# Antibody variants against a DUF2203 domain-containing protein

Target, a DUF2203 domain-containing protein: MGSTQGFARLFTVEEANALIPGLRPVVEELLGTFREIRAEIEEAAGQAKLPLGSPELGKHLEERAVAPRLFDKVKRLIERIHSNGCLVNGPEAGLIDFPCLFNNEIVFLCWKYGEPGIGYWHRIPDGFAGRQPLLDLSSPEEGARVH

Starting antibody Fv: VH: EVQLVESGGGLVQPGGSLRLSCAASGFTPFKPNMNWVRQAPGKGLEWVGEIMNEFSGYTTHYAESVKGRFTISRDDSKNSLYLQMNSLKTEDTAVYYCARADSIFGDEDGAPPSLNPWGQGTTVTVSS VL: DIVMTQTPLSLSVTPGQPASISCKSSQSLLYSNGKSYLNWVLQKPGQSPQRLIYEASNRASGVPDRFSGSGSGTDFTLKISRVEAEDVGVYYCMQNGKLYTFGQGTKLEIK

Folding the sequences together gives this model.
């Protein structure tokens, strides 16, 4: 529904920071669920003597019942994160992006699980690896000229 | 393991349109980002564009040479990737490959993914 | 964006001898995690491209250990310790730090 260029919500730094205490345990559970999935796939591949990524392994995992439940759990956790208007950018790395209007451009405020709050931002195509310290956004002179 | 097969190439006149498909097989826990790369006759490889996965909202990015003319889409229920090519030019003549972002399980630091595997390619010829 | 420059563009090698290909990027490919996002891709005659090296120095599955990648930041090298007849083809470096760009390719031929 939003007219925010396809994003459900645009955040200030303060609004994003306000969500982090509530997001932290959800992201922690997401990361734990990915660890369970990795262990399940590796165990199933070893027991079945099948390569990772084979279609036969996929069928085998569905028969084990545990894997579909874990896949559904990941999707529910991601939907819960998305319901706040933020995005998961690296679910196995615990990376959360918050859309933010800065100098007439939508950028992402960037948070990785374990960081105390929002300290970085990046342009959408630059990703986590291209993130920059938030100081550039908080500077009145640089904020007015960012690009 | 994971295999990619392109289809839909052919002969088309300048100004025309063509839609390429890429069918993926094999198991991944979640569907990865997908890419198109092309190679003009006797030339090197040129990245055409990407479409991100559902967690990134299916965002697309394009090489400047095709922006506004090409559209990438996907249907995860069919394990399929598409390239809609409009306003074709003779310089679009190439073999078109699909390539998968290699991110079954991503790096903990959100590292950008490499491309693996690559498909077999489908040939597009734009000629009068 | 990031321009990738390969040298040489053509290389003719006697079987059993080493080969070396250089790749330079216009911007650093070194990320905060200490890794450089540079790949080597081989296209054998009549075939689709295949990945040889990722993250500058990691061999892809099934790639013989006579292939090695090295370098960091902006300067990278692919070495083949003993060239074999099956190594004929065009070698591309590719950066994946900001979208994807390829070098011009280096054609390897057997003498």
């Amino acid at each position: 529904m939003g007219s925010t260029q396809g994003f459900a919500r645009l955040f200030t730094v303060e609004e994003a920071n306000a969500l982090i205490p509530g997001l932290r345990p959800v992201v922690e559970e997401l990361l734990g669920t990915f660890r369970e999935i990795r262990a399940e796939i590796e165990e199933a591949a070893g027991q079945a003597k099948l390569p990772l990524g084979s279609p036969e392994l996929g069928k085998h995992l569905e028969e084990r019942a545990v894997a579909p439940r874990l896949f559904d759990k990941v999707k529910r956790l991601i939907e819960r994160i998305h319901s706040n208007g933020c995005l998961v950018n690296g679910p196995e790395a615990g990376l959360i992006d918050f859309p933010c209007l800065f100098n007439n451009e939508i950028v992402f405020l960037c948070w990785k699980y374990g960081e105390p709050g929002i300290g970085y931002w990046h342009r959408i195509p630059d990703g986590f690896a291209g993130r920059q310290p938030l100081l550039d956004l908080s500077s009145p002179e640089e904020g007015a000229r960012v690009h | 393991e994971v295999q990619l097969v392109e289809s839909g190439g052919g002969l088309v006149q300048p100004g025309g349109s063509l839609r390429l498909s890429c069918a993926a097989s094999g198991f991944t826990p979640f569907k990865p980002n997908m890419n198109w790369v092309r190679q003009a006759p006797g030339k090197g490889l040129e990245w055409v564009g990407e479409i991100m996965n559902e967690f990134s909202g299916y965002t697309t990015h394009y090489a400047e040479s095709v922006k506004g003319r090409f559209t990438i889409s996907r249907d995860d229920s069919k394990n399929s990737l598409y390239l809609q090519m409009n306003s074709l030019k003779t310089e679009d003549t190439a073999v078109y490959y699909c390539a998968r972002a290699d991110s079954i399980f991503g790096d903990e630091d959100g590292a950008p993914p490499s491309l693996n595997p690559w498909g077999q390619g489908t040939t597009v010829t734009v000629s009068s | 964006d990031i321009v990738m420059t390969q040298t040489p563009l053509s290389l003719s090698v006697t079987p059993g001898q080493p080969a070396s290909i250089s790749c330079k990027s216009s911007q650093s490919l070194l990320y905060s995690n200490g890794k450089s996002y540079l790949n080597w891709v081989l296209q054998k005659p009549g075939q689709s491209p295949q990945r040889l090296i990722y993250e500058a120095s990691n061999r892809a599955s099934g790639v013989p250990d006579r292939f090695s990648g090295s370098g960091s930041g902006t300067d990278f090298t692919l070495k083949i310790s003993r060239v074999e007849a099956e190594d004929v083809g065009v070698y591309y470096c590719m950066q994946n730090g900001k979208l994807y760009t390829f070098g011009q390719g280096t054609k390897l031929e057997i003498k």

Residues are numbered sequentially along each chain. Antibody residues are labelled heavy or light, and all others belong to the target. Every structure and binding outcome here is a computed prediction, with no laboratory measurement behind it.

The site spans helices, strands and loops. Heavy F27, P29 and F30 in CDR-H1 lie against a hydrophobic surface that includes target F34, I41, F71 and V74. Heavy F55 in CDR-H2 meets target I78 and P91, CDR-H3 reaches target R38, E92 and K112, and the light chain touches target D126 and A129.

Each variant is built on and compared with the working design, the best so far, beginning with the starting antibody.

## Heavy P29M + heavy F105R

Predicted affinity decreases with this pair. Both original side chains touch target I41, and heavy F105 also rests against target R38. The variant cannot be placed reliably. An arginine beside target R38 might be repelled, but the two mutations' effects cannot be separated.

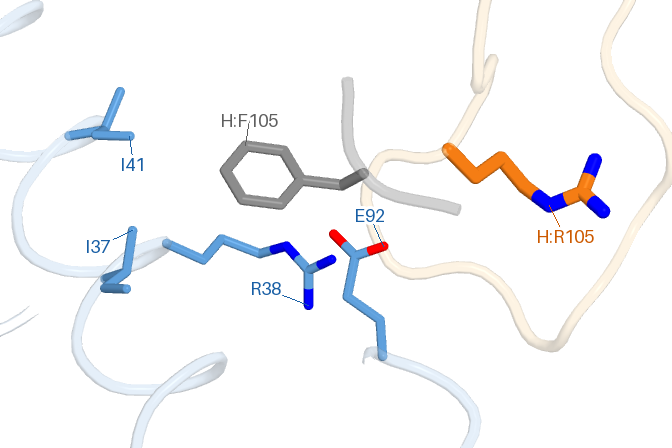
Heavy F105R, overlaid on the earlier pose, with the old side chain gray, the new one orange, and target I37, R38, I41 and E92 blue. Here and below, any dashes link polar atoms that lie close in one sampled model; the text goes by what most predictions agree on, which may be fewer bonds.

## Heavy F55V

There is reason to expect that heavy F55V makes binding much weaker. The phenylalanine lies against target I78 and P91, whereas valine yields no dependable complex. Valine is also hydrophobic, but probably too short to replace the ring.

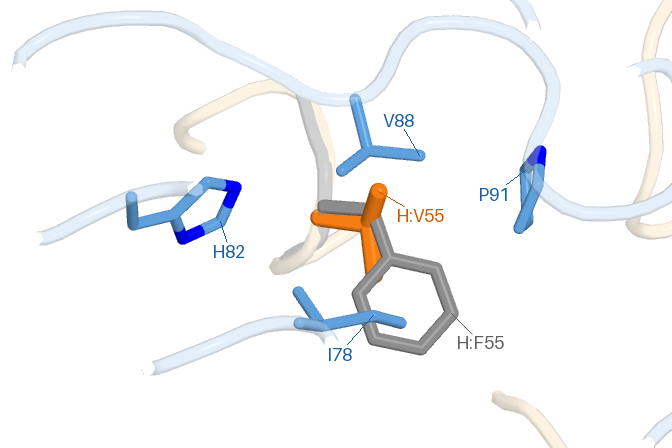
Heavy F55V, overlaid on the earlier pose, with target I78, H82, V88 and P91.

## Heavy F30S

Heavy F30S greatly weakens predicted affinity. The original ring contacts target F34 and V74, while the variant's placement is uncertain. A small polar serine presumably leaves these hydrophobic side chains uncovered.

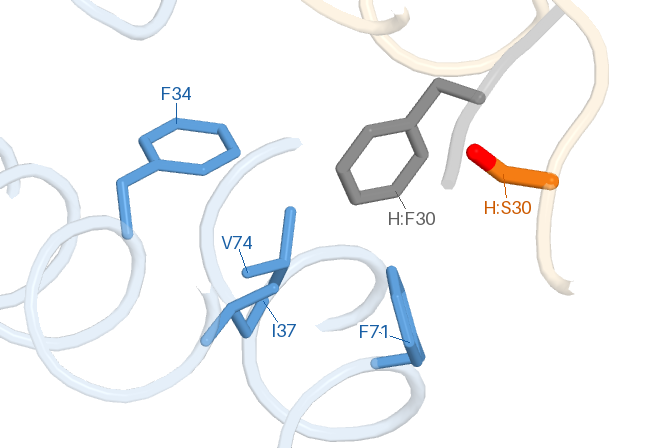
Heavy F30S with target F34, I37, F71 and V74.

## Heavy G57R + light G97L

Against the working design, this variant ranks far higher for predicted binding, and both mutations are carried forward. Neither glycine holds a steady contact. Now heavy R57 lies along target H82 and L87, and light L97 meets target A129.

Elsewhere, heavy F30 gains target F71 and light Y31 gains target F128, while heavy F27 leaves target I41 and heavy G106 loses its hydrogen bond to target E92. Filling empty space plausibly helps, though neither mutation can be credited alone.

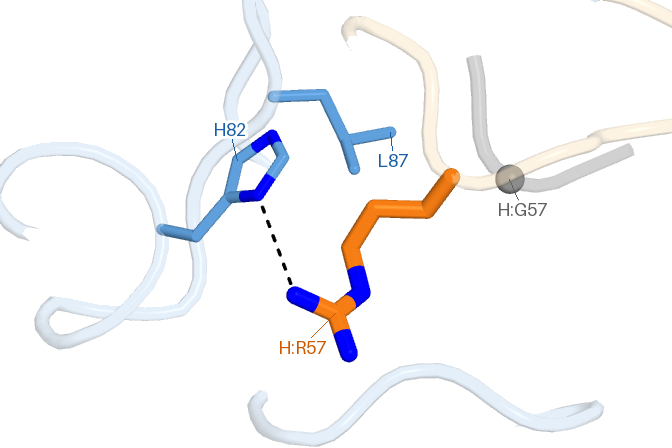
Heavy G57R with target H82 and L87.

## Heavy N33Y

Modelled affinity falls sharply with heavy N33Y. The asparagine has no lasting target contact, while tyrosine hydrogen-bonds to the backbone of target N89. That added bond does not explain the loss.

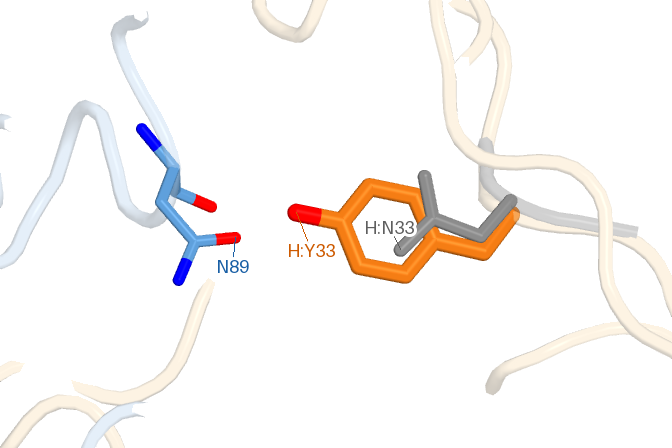
Heavy N33Y with target N89.

## Heavy P29I + heavy F105W

This pair is expected to make binding weaker. Heavy I29 keeps proline's contacts with target I41 and F71, but the ring at heavy 105 trades target I41 for R38 and L52. Heavy F27 loses its backbone hydrogen bond with target G53, and heavy F30 leaves target V74. Either mutation could be unsettling CDR-H1.

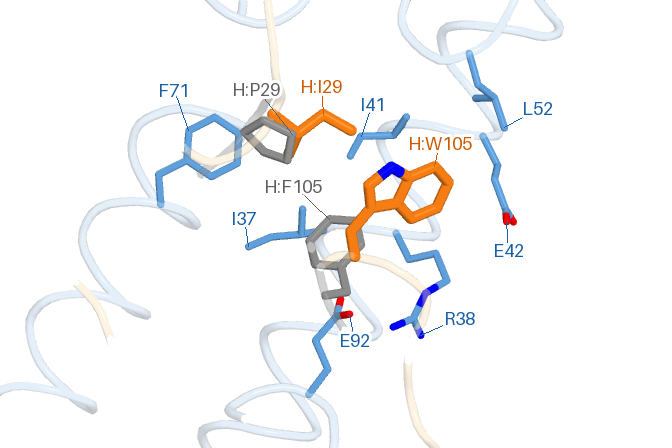
Heavy P29I + heavy F105W with target I37, R38, I41, L52 and F71.

## Heavy F55Q

Heavy F55Q markedly weakens computed affinity. In the working design, heavy F55 nestles against target V74, I78 and P91, and its backbone hydrogen-bonds to target H82 and V88. Glutamine retains only the contact with target I78, suggesting that a flexible polar side chain cannot seat the loop here.

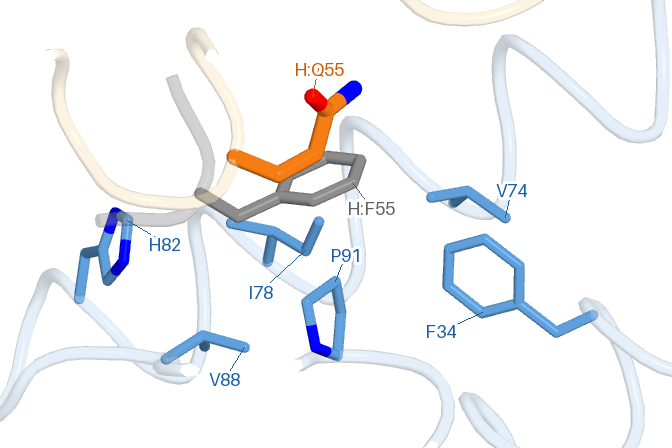
Heavy F55Q with target F34, V74, I78, H82, V88 and P91.

## Heavy G26A + heavy F55H

Compared with the working design, this variant ranks far lower for predicted binding. Heavy G26 only grazes target G53 and P55, whereas heavy F55 fills a hydrophobic pocket. No trustworthy arrangement emerges for the variant. Histidine's smaller, more polar ring is the likelier cause, although it is not tested alone.

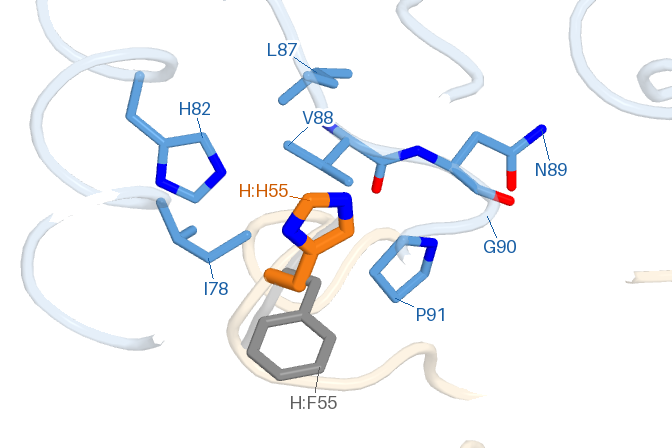
Heavy F55H, overlaid on the earlier pose, with target I78, H82, V88 and P91.

## Heavy F55P + heavy G106E

Predicted affinity drops steeply with these mutations, and the variant's contacts cannot be assigned. Proline removes the heavy F55 ring and its backbone NH, which could disrupt both packing and hydrogen bonding. Replacing heavy G106, which brushes target R38 and E92, may also contribute.

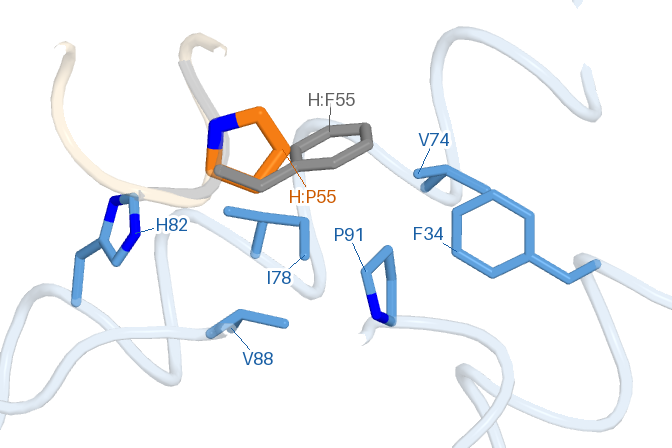
Heavy F55P, overlaid on the earlier pose, with target F34, V74, I78, H82, V88 and P91.

## Heavy G106E + light K98R

Weaker binding is expected from this pair. Heavy E106 forms a backbone hydrogen bond to target E92, which glycine only skims. Light R98, like the lysine, hardly reaches target D126 and G130. Placing a negative charge near target E92 may outweigh the new bond, but the cause is not isolated.

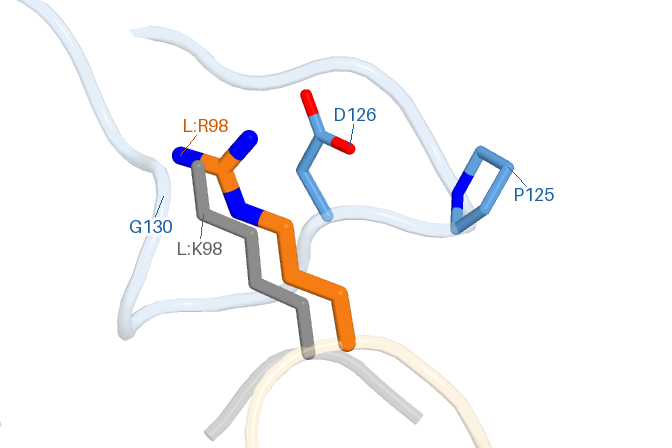
Light K98R with target P125, D126 and G130.

## Light L99G

Light L99G improves predicted affinity and joins the working design. Leucine rests against target P125, whereas glycine forms a backbone-to-backbone hydrogen bond with it. Removing the side chain may let the loop approach more closely. Heavy S56 and F105 also gain backbone hydrogen bonds to target V88 and E92, respectively, and heavy I104 meets target P91.

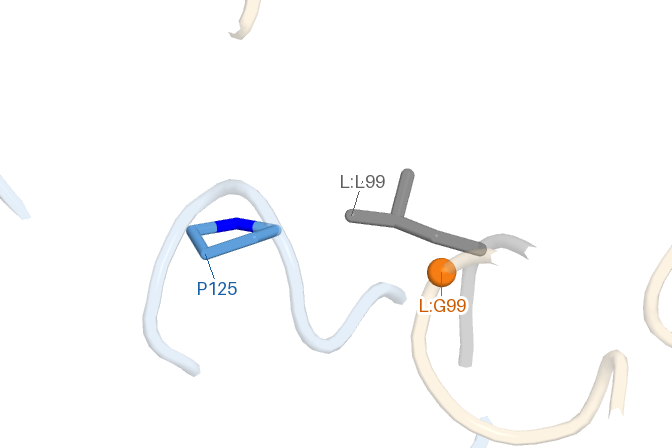
Light L99G with target P125.

## Heavy S56L

Set against the working design, heavy S56L ranks far lower for modelled binding. Serine hydrogen-bonds to the backbone of target V88 through its own backbone and its hydroxyl. Leucine instead touches target N89, and neighbouring heavy F55 loses its hold on target F34 and V88. The extra bulk probably pushes the loop off the strand.

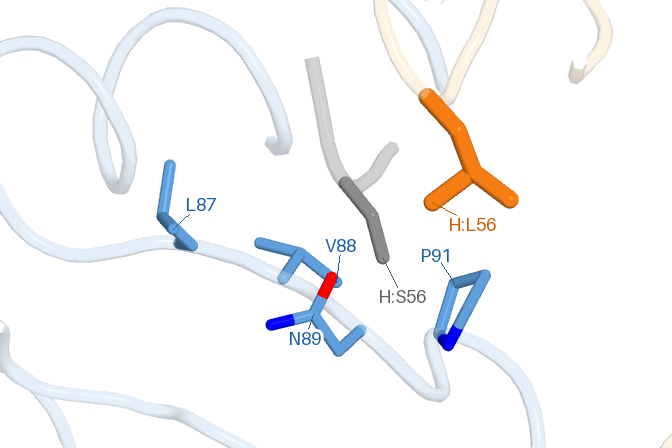
Heavy S56L with target L87, V88, N89 and P91.

## Heavy D109S

Computed affinity decreases following heavy D109S. Aspartate lightly touches target A93, K112 and F128, and serine only the last. The antibody shifts: heavy F55 gains target K75 but loses target F34 and its hydrogen bonds to target H82 and V88. The negative charge near target K112 may help orient the antibody.

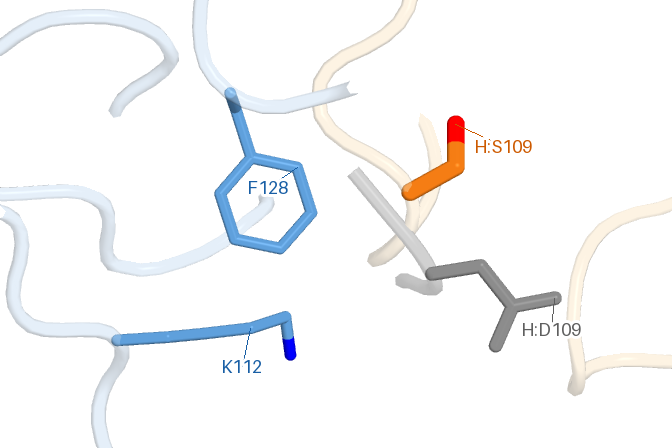
Heavy D109S with target K112 and F128.

## Heavy A101G + light K98R

There is reason to expect much weaker binding from this pair. Light K98 now sits against target D126 and G130, while heavy A101 has no persistent target contact. The variant has no reliable placement. Glycine might loosen CDR-H3, or arginine might fit poorly, but neither is tested alone.

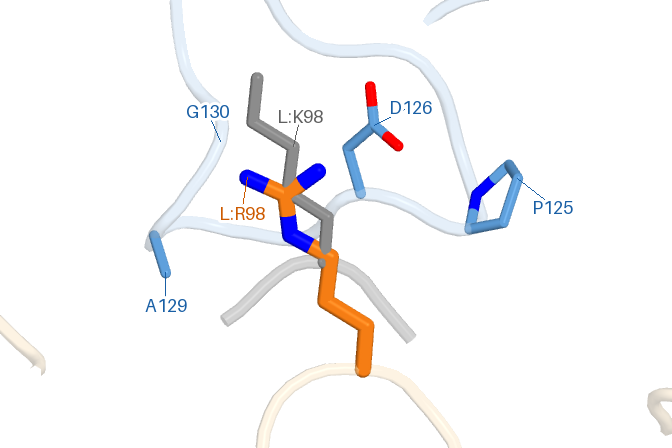
Light K98R with target P125, D126, A129 and G130.

## Heavy S56A

Heavy S56A improves modelled affinity and is kept. Alanine gives up the hydroxyl's hydrogen bond but preserves the backbone pairing with target V88. Heavy T59 gains target I124, while heavy I104 leaves target P91 and heavy F105 loses its bond to target E92. Taken with the leucine result, this suggests that small size matters more here than the hydroxyl.

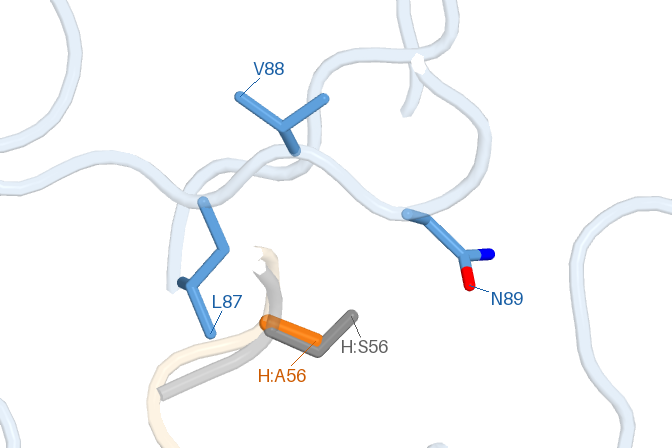
Heavy S56A with target L87, V88 and N89.

## Heavy G26L

Heavy G26L ranks about level with the working design for predicted binding and is not carried forward. Like glycine, leucine only skirts target G53 and P55, so this position appears peripheral. Elsewhere, heavy F105 loses contact with target I37.

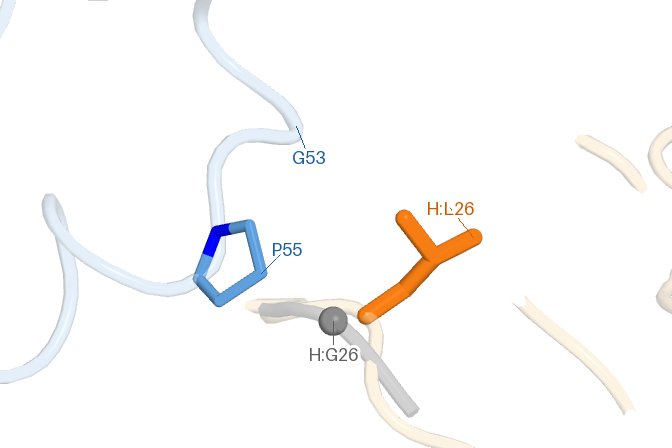
Heavy G26L with target G53 and P55.

## The resulting design

The best design overall carries heavy S56A + heavy G57R + light G97L + light L99G and ranks far above the start for predicted binding.

Final antibody Fv: VH: EVQLVESGGGLVQPGGSLRLSCAASGFTPFKPNMNWVRQAPGKGLEWVGEIMNEFARYTTHYAESVKGRFTISRDDSKNSLYLQMNSLKTEDTAVYYCARADSIFGDEDGAPPSLNPWGQGTTVTVSS VL: DIVMTQTPLSLSVTPGQPASISCKSSQSLLYSNGKSYLNWVLQKPGQSPQRLIYEASNRASGVPDRFSGSGSGTDFTLKISRVEAEDVGVYYCMQNLKGYTFGQGTKLEIK

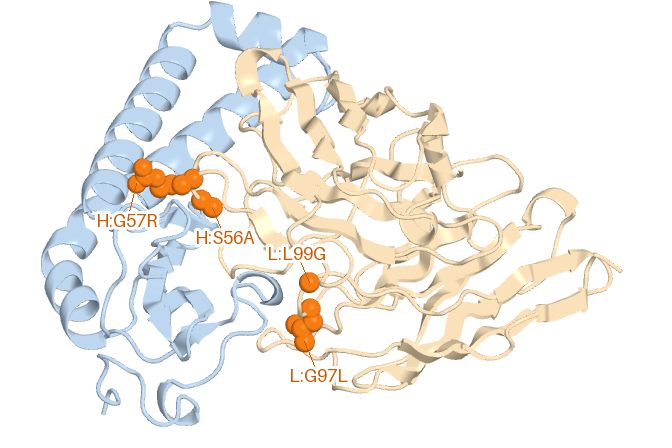
The final complex, with the target pale blue, the antibody pale orange, and side chains that differ from the start as orange spheres.

## What this target wants from a binder

The predictions favor phenylalanines at heavy 30 and 55, covering the hydrophobic surface around target F34, V74 and I78. They favor a small residue at heavy 56, preferably alanine, and glycine at light 99, where the antibody backbone pairs with target V88 and P125, respectively. Heavy R57 and light L97 are favored together, with side chains long enough to reach target H82, L87 and A129. Heavy D109 is worth retaining, as are heavy P29 and F105, although those two are only changed jointly.

The predictions disfavor smaller or polar replacements at heavy 30 and 55, and added bulk at heavy 33 or 56. Heavy G106E and light K98R appear only in lower-ranked pairs, so they warrant caution, though their individual effects remain unknown.